# Redesigning a minibinder for the thioesterase THEM4

The target is acyl-coenzyme A thioesterase THEM4 from Agarivorans.

Target sequence: MMDIAIPYSHKHCFACGTSDSSSTALNLRFIRSKAGGVKAAVSLDRLYQGYSGVLHGGIISTLLDAAMTHRLFAEGVEAMTADLHIRFAKPVPVNHEVILSADIDSCIRGVFTLSSKLYCEQSIYASAKAKFMRANASASSSFLSSDC

Starting binder: SDDDDDDFLLVRRKKIEALIRLFDKYGYPPNDNDDDPPPEVDVRVSPYYFYDKNGRIVSVKVSVTVNGRPVEFES

The two are predicted to dock like this:
Amino acid sequence: MMDIAIPYSHKHCFACGTSDSSSTALNLRFIRSKAGGVKAAVSLDRLYQGYSGVLHGGIISTLLDAAMTHRLFAEGVEAMTADLHIRFAKPVPVNHEVILSADIDSCIRGVFTLSSKLYCEQSIYASAKAKFMRANASASSSFLSSDC
Amino acid sequence: SDDDDDDFLLVRRKKIEALIRLFDKYGYPPNDNDDDPPPEVDVRVSPYYFYDKNGRIVSVKVSVTVNGRPVEFES
Repeated sequence: MMDIAIPYSHKHCFACGTSDSSSTALNLRFIRSKAGGVKAAVSLDRLYQGYSGVLHGGIISTLLDAAMTHRLFAEGVEAMTADLHIRFAKPVPVNHEVILSADIDSCIRGVFTLSSKLYCEQSIYASAKAKFMRANASASSSFLSSDC
Repeated sequence: SDDDDDDFLLVRRKKIEALIRLFDKYGYPPNDNDDDPPPEVDVRVSPYYFYDKNGRIVSVKVSVTVNGRPVEFES
């Protein structure tokens, strides 16, 4: 499995950057899965908690958004969020490894609809669906508008 | 262009800031002061972009709803 290249525009991003570029970086490492999406393993300590022992909802939201953004990076697409809908199903414990994944659901008239989820084994802790609008940083190389 | 890269980072940071402020204000999961725990909580974030005459983003405001009800912020 191969790492997703991070574009320069995200090198200093809180969610995408490495510890070399920011002391608060989450150091997310997304890889392409053979099913076509992206995923990363995540384990965050008490620094990122909201209620004691539970990840802050804002951090969970940031993880879900970052996964969808990286899914677009895998296609060479830079885009801005136009809409973000998040579903919180159950609290995420700190210091537990969870899997963060994302997929492109559709692309119609320059609007990408993506989904992401945060899960462990059979348990889904949170999920998101979002619309992203192309930032004019790249032309579609795969012509995704018809197959999404 | 460095200007396009800065716009992209600004938009993402404003979105993340709004989400963090939401959960700092309402805790996890967000609730309308209801004592009944909802089985799931739905949060919708809708950014609005403001542009100068050269087409550059000069600010981003974010609206948030929780279970279909609006939550007031100034972002």

Every structure and binding outcome described here is a computer prediction, not a measurement.

## Round 1

With F23Y and Y28E, the binder is predicted to bind worse than the starting design, our first template. The variant has no reliable placement, so only the old contacts offer clues.

In the template, helix residue Phe23 lies against the target's His56, Gly57, Gly58 and Phe88. Loop residue Tyr28 meets the target's Tyr51, Phe88, Lys90 and Pro91. An added hydroxyl or a charged carboxylate may suit this largely nonpolar patch poorly.

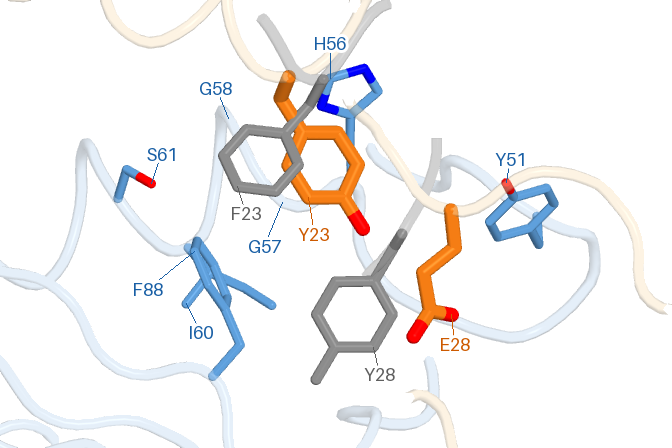
F23Y and Y28E near the target's Tyr51, His56 and Phe88, with old side chains in gray, new ones in orange and target residues in blue. Here and below, any dashes link polar atoms that lie close in one sampled model; the text follows the consensus of the predictions, so the two can differ.

## Round 2

F8M and P47V leave predicted affinity about the same, and the template stays. In the helix, Met8 trades the phenylalanine's contacts with target His10 and Ala79 for one with Met80. On the binder's first strand, Val47 forms a backbone hydrogen bond with target Ala82, where proline only rested against it. Neither rearrangement yields an evident net gain.

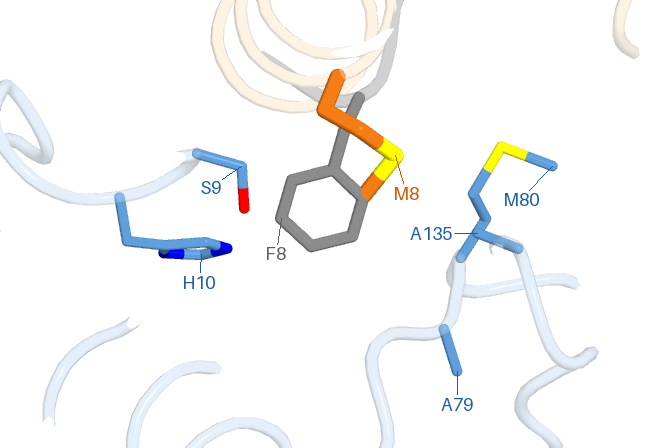
F8M beside the target's His10, Ala79 and Met80.

## Round 3

The replacements V11P, F23L and R44E are expected to reduce affinity, and the model cannot place the variant with confidence.

Each is a plausible cause. Proline tends to break helices, and here it displaces a valine touching target Met80. Leucine lacks the flat ring of binder Phe23. Glutamate puts a negative charge where binder Arg44 formed a salt bridge with target Asp83.

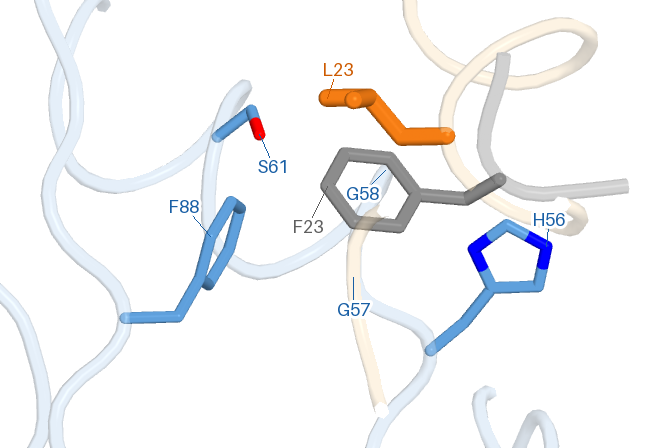
F23L with the target's His56, Gly57, Gly58 and Phe88.

## Round 4

A variant carrying R12K and Y28K is predicted to bind worse. Its position on the target is uncertain.

The template's Arg12 forms a salt bridge with target Asp65, hydrogen-bonds to His10 and touches Cys13. Lysine preserves that positive charge. At binder position 28, however, it removes a well-surrounded ring and brings a like charge toward target Lys90, making Y28K the stronger suspect.

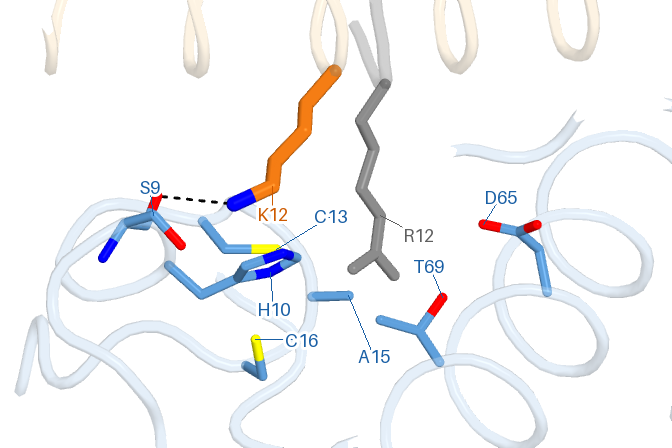
R12K among the target's His10, Cys13 and Asp65.

## Round 5

Combining R12K, G27A and E40G is expected to lower affinity. No dependable bound structure emerges.

Glycine at binder position 40 cannot keep the glutamate's salt bridge to target Arg87. Binder Gly27 only grazes target Tyr51, but glycine allows backbone angles that alanine resists, so the replacement might disturb the loop holding Tyr28. These effects cannot be separated from that of R12K.

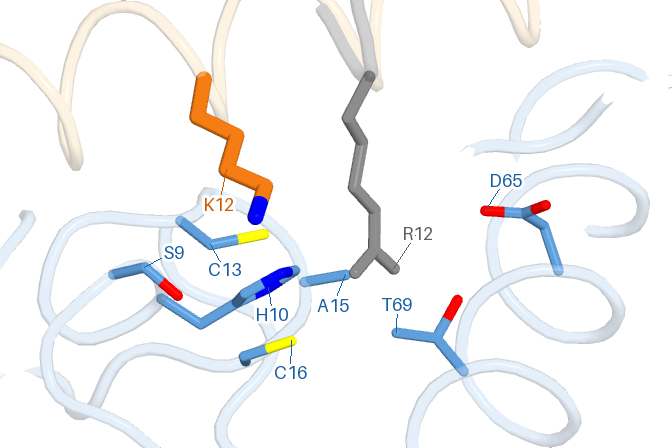
R12K near the target's His10, Cys13 and Asp65, with the variant overlaid on the earlier design's pose.

## Round 6

F8M paired with E40G makes little difference to predicted binding, so the template is retained. Binder Met8 now reaches the target's Ala79, Met80 and Ala135, while Gly40 just brushes Arg87 and Phe88. The salt bridge to target Arg87 appears dispensable, at least alongside Met8, so its loss alone is an unlikely explanation for round 5.

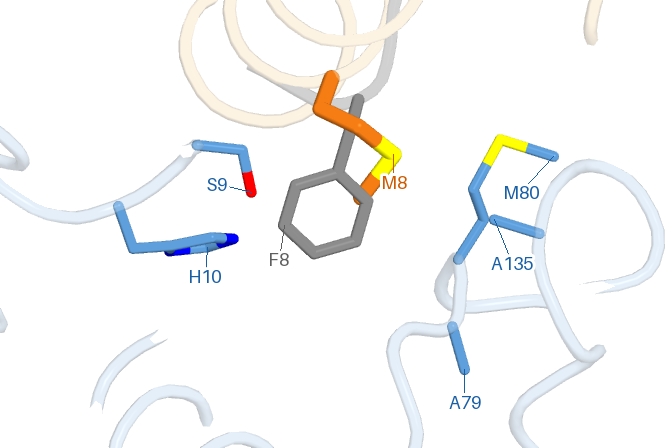
F8M with the target's Ala79, Met80 and Ala135.

## Round 7

F8L, L19V and Y28E together are predicted to weaken binding. The variant's docking is too uncertain to interpret.

Valine is shorter and less comfortable in a helix than binder Leu19, which touches target Ser61. Leu8 removes a ring, although methionine was tolerated there. The recurring feature is the loss of binder Tyr28, shared with rounds 1 and 4.

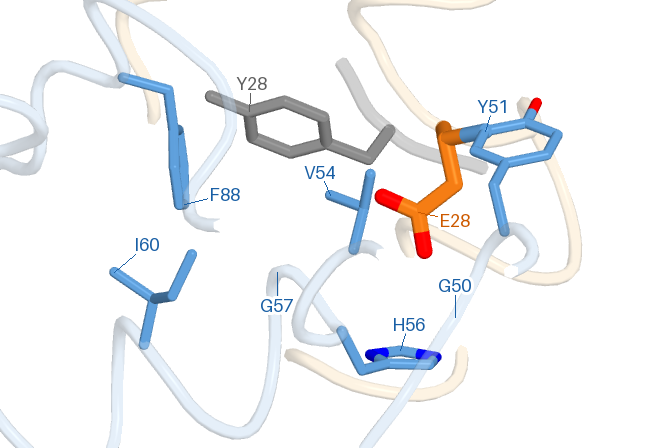
Y28E facing the target's Tyr51, Ile60 and Phe88.

## Round 8

Predicted affinity holds roughly level with R12K, I16V and D42N, and none is adopted. Binder Lys12 keeps the salt bridge to target Asp65 and the contacts with His10 and Cys13, losing only the hydrogen bond to His10. The shorter Val16 scarcely reaches target Thr62, and binder position 42 remains peripheral.

Lysine can evidently serve at position 12, which points toward its companion replacements in rounds 4 and 5.

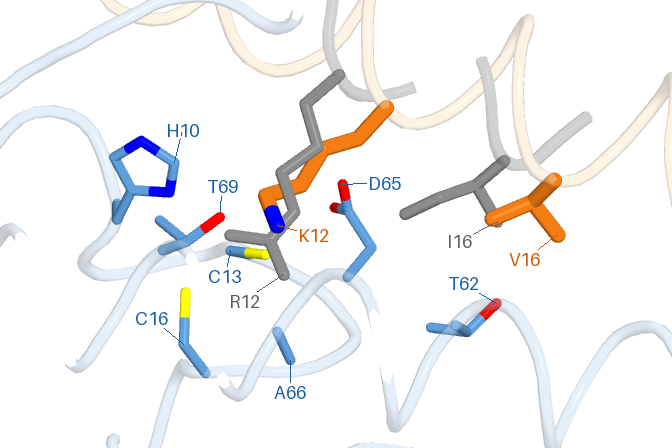
R12K and I16V near the target's His10, Cys13, Thr62 and Asp65.

## Round 9

The double replacement D34G and D35G is predicted to bind better, and it becomes the template. Neither loop position makes lasting contact with the target, before or after, though binder Ile20 gains a contact with target His56.

Removing charges from an aspartate-rich loop and adding flexibility might let the helix settle differently. The contacts themselves do not establish a cause.

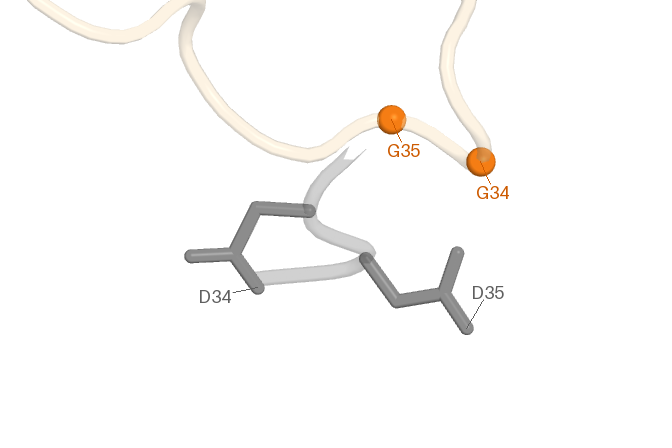
D34G and D35G, with the old binder overlaid on the new pose and no target residue close enough to draw.

## Round 10

D2R, L19H and Y28Q are expected to reduce affinity sharply, leaving no trustworthy model of the complex.

Binder Asp2 had no persistent target contact. Leu19, however, lay against the target's Ser61 and Ile86, and Tyr28 against its Phe88. Putting more polar side chains at both positions probably costs hydrophobic contact.

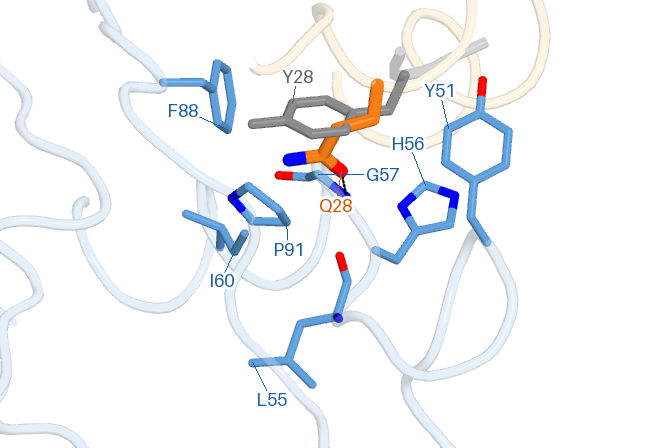
Y28Q beside the target's Tyr51, Ile60, Phe88 and Pro91.

## Round 11

The binder is predicted to bind worse with D5I, R12H and F23L. Its placement is unresolved.

Ile5 removes a negative charge near target Glu78, which might seem helpful. But histidine is short and mostly neutral, a poor substitute for binder Arg12 in the salt bridge with target Asp65. As in round 3, the binder also loses the Phe23 ring.

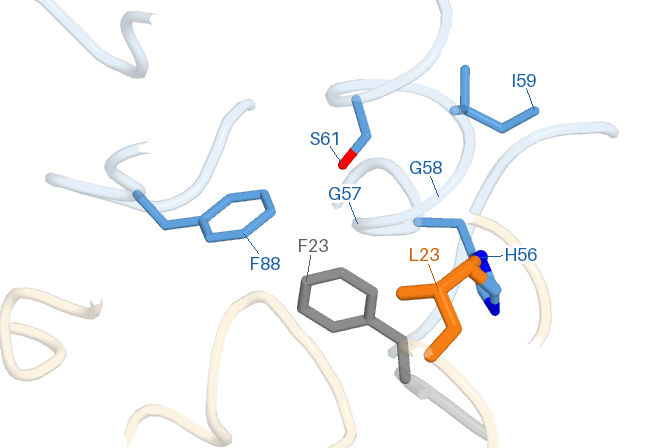
F23L next to the target's His56, Gly57 and Phe88.

## Round 12

R12K, K15M and S46R are expected to enhance affinity, and all three enter the template.

Previously, the binder's Arg12 and Lys15 both paired with target Asp65. Now Lys12 holds that salt bridge and hydrogen-bonds to target Thr69. Met15 gives up the lysine's polar bonds and lies against target Thr81 and Leu84. On the strand, Arg46 rests against target Asp83, which serine hardly reached.

One cation may be enough for Asp65, freeing binder position 15 for hydrophobic contact, although no replacement is tested alone.

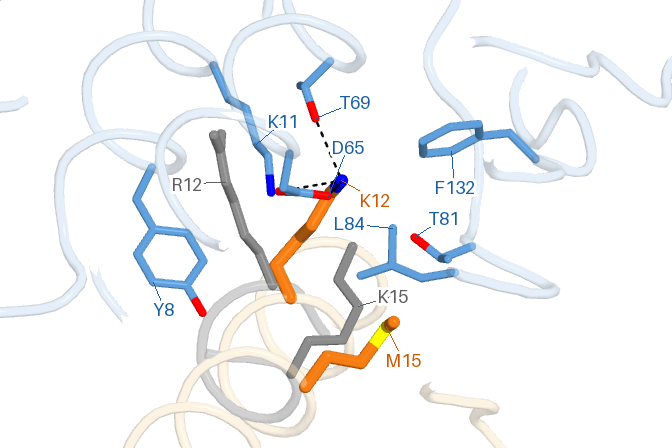
R12K and K15M with the target's Asp65, Thr69, Thr81 and Leu84.

## Round 13

With F8M, L9Q and R44Y, the design is predicted to bind better and takes over as the template.

Binder Met8 keeps the phenylalanine's contact with target Met80 and exchanges Ala79 for Phe73 and Glu78. Gln9 reaches target His12, where leucine had no regular partner. Tyr44 gives up the salt bridge to target Asp83 and lies across Asp83 and His85. Binder Asp7 also meets target Met80, while Ile57 leaves it.

F8M brought no net gain in rounds 2 and 6, so any benefit may depend on its companions or the newer template.

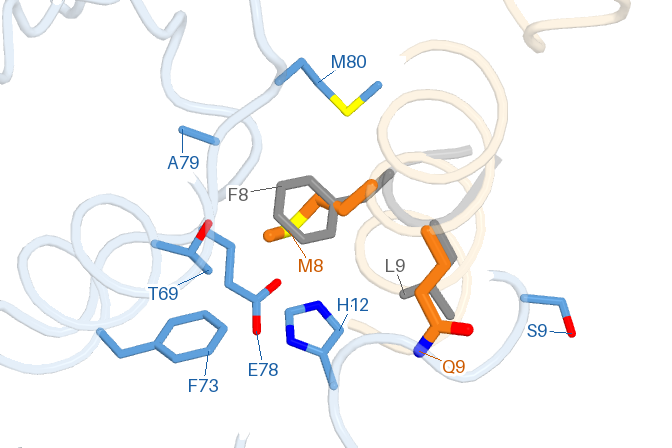
F8M and L9Q among the target's His12, Phe73, Glu78 and Met80.

## Round 14

A variant with P37A, Y44R and V62F is predicted to bind far worse. Binder Arg44 restores the salt bridge to target Asp83 but loses the contact with His85. The binder's Asp7, Met8 and Val11 all lose touch with target Met80, though Ile57 returns to it.

Binder positions 37 and 62 have no sustained target contact either way, so any effect is probably through the fold. Earlier templates carried Arg44, so blaming it alone is unwarranted.

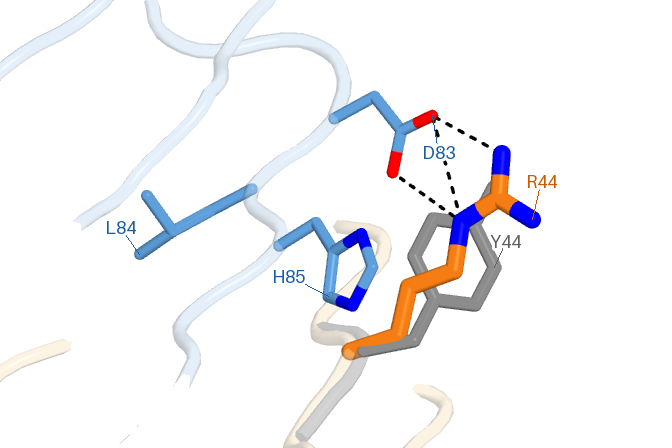
Y44R over the target's Asp83, Leu84 and His85.

## Round 15

D5A and L22A are expected to reduce affinity. Binder Ala5 touches target Ser9, whereas the aspartate only skimmed His12 and Glu78. Position 22 stays out of the interface.

Elsewhere, binder Met8 moves from target Phe73 to His10, and Asp7 leaves target Met80. The start of the helix seems to sit differently, perhaps less favorably, though why is unclear.

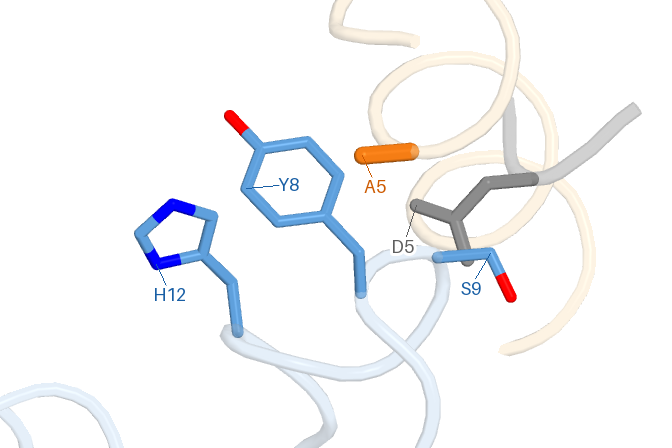
D5A near the target's Tyr8, Ser9 and His12.

## Round 16

Predicted binding is much worse with I16Q, I20V and F23N. Binder Gln16 leaves the target's Ser61 and Thr62, and Val20 leaves its His56, with both meeting target Phe14 instead. Asn23 still touches target His56 and hydrogen-bonds to the Gly57 backbone, but no longer reaches Phe88.

The new polar bond apparently cannot make up for a less hydrophobic helix face.

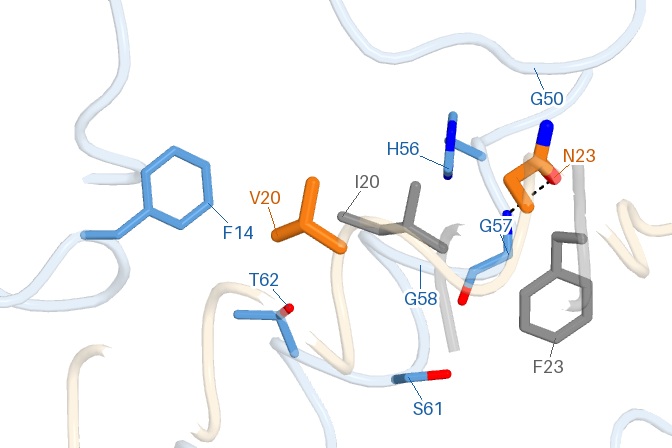
F23N and I20V with the target's Phe14, His56 and Gly57.

## Round 17

G27A, Y28E and Y44R are expected to cause a large drop in affinity. The binder shifts on the target.

In the template, Tyr28 nestles among the target's Tyr51, Gly57, Ile60, Phe88, Lys90 and Pro91 and hydrogen-bonds to the Lys90 backbone. Glu28 keeps only a glancing contact with target Tyr51, as does Ala27. Binder Arg44 pairs with target Asp83 again and touches His85. The vacated tyrosine site is the likeliest cause, though it is not isolated.

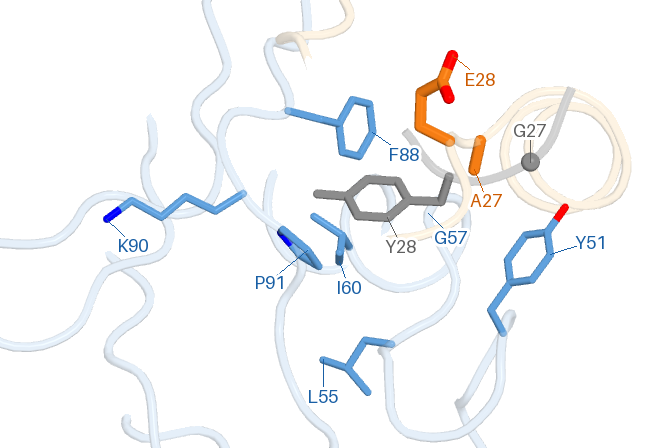
Y28E and G27A facing the target's Tyr51, Ile60, Phe88 and Pro91.

## Round 18

I16L, Y44N and V45L produce essentially no change in predicted affinity, and the template stands.

Binder Leu16 moves from target Ser61 and Thr62 to Gly58. Asn44 replaces the ring's contacts with hydrogen bonds to target Asp83 and the Leu84 backbone. Leu45 keeps its backbone pairing with Leu84 and adds side-chain contact, while binder Arg46 gains a salt bridge to Asp83. Lost contacts at target His56 and Lys90 may offset these gains. Binder position 44 evidently does not require a ring.

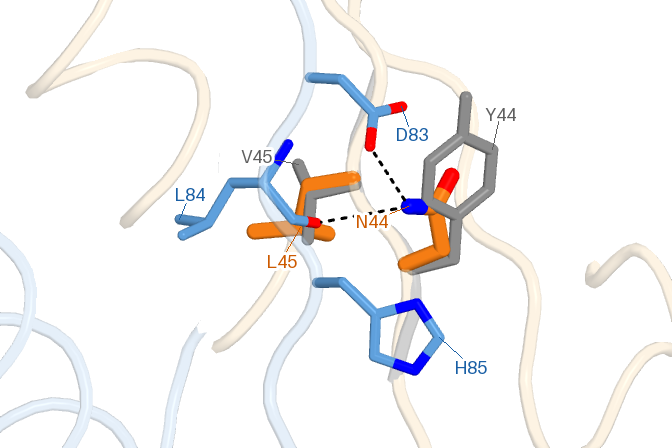
Y44N and V45L along the target's Asp83, Leu84 and His85.

## Round 19

The combination of D7G, M15D and Y28L is predicted to bind far worse. The model finds no convincing placement.

Glycine removes the binder side chain touching target Met80 and may loosen the helix. Asp15 puts a negative charge by the target's Leu84 and near its Asp65. Leu28 is hydrophobic but lacks tyrosine's ring and hydroxyl. Any of these could contribute.

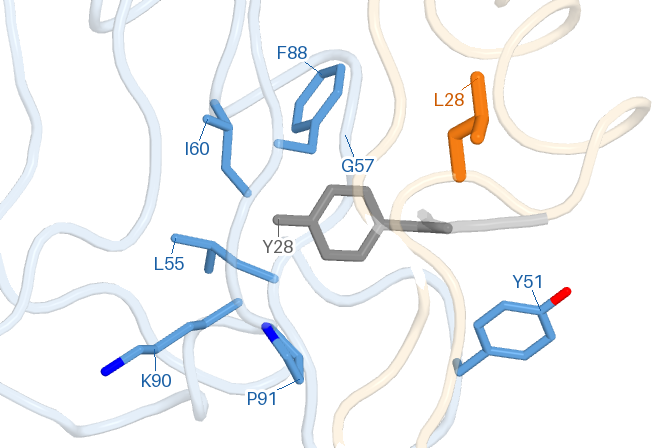
Y28L among the target's Tyr51, Ile60, Phe88 and Lys90.

## What the predictions favor

The best design is the round 13 template, carrying F8M, L9Q, R12K, K15M, D34G, D35G, R44Y and S46R. It is predicted to bind far better than the start, with a confidently modelled interface.

Final binder: SDDDDDDMQLVKRKMIEALIRLFDKYGYPPNDNGGDPPPEVDVYVRPYYFYDKNGRIVSVKVSVTVNGRPVEFES

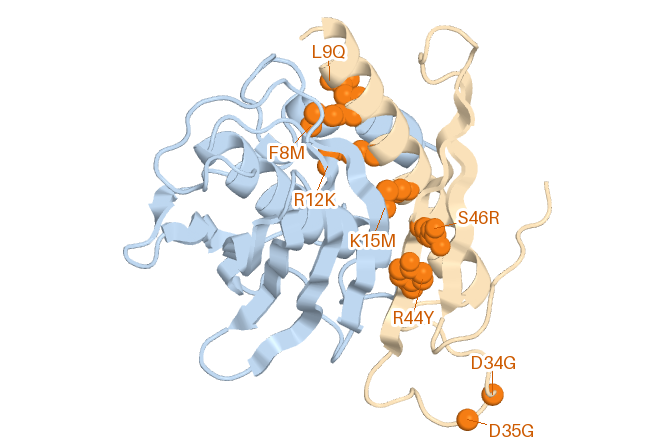
The final complex, with the target in pale blue, the binder in pale orange and side chains that differ from the start as orange spheres.

The predictions favor a binder that pairs a strand with the target and lays a helix alongside. The binder's Val41, Val43 and Val45 make backbone hydrogen bonds with target Phe88, Ile86 and Leu84, respectively. Side chains on this strand have some latitude, with tyrosine, arginine and asparagine all workable at position 44.

Along the helix, the models favor nonpolar residues: Met8 and Val11 at target Met80, Met15 at target Leu84, and Ile16 and Leu19 around target Ser61. Position 12 suits lysine or arginine, to pair with target Asp65. Away from the interface, glycines at loop positions 34 and 35 are preferred to aspartates.

Above all, the predictions favor keeping binder Phe23 and Tyr28 against the patch around target Phe88. Every variant that replaces either is predicted to bind worse, though always with other changes present. Avoid removing those rings, making the helix's nonpolar contacts polar, or leaving target Asp65 without a positive partner.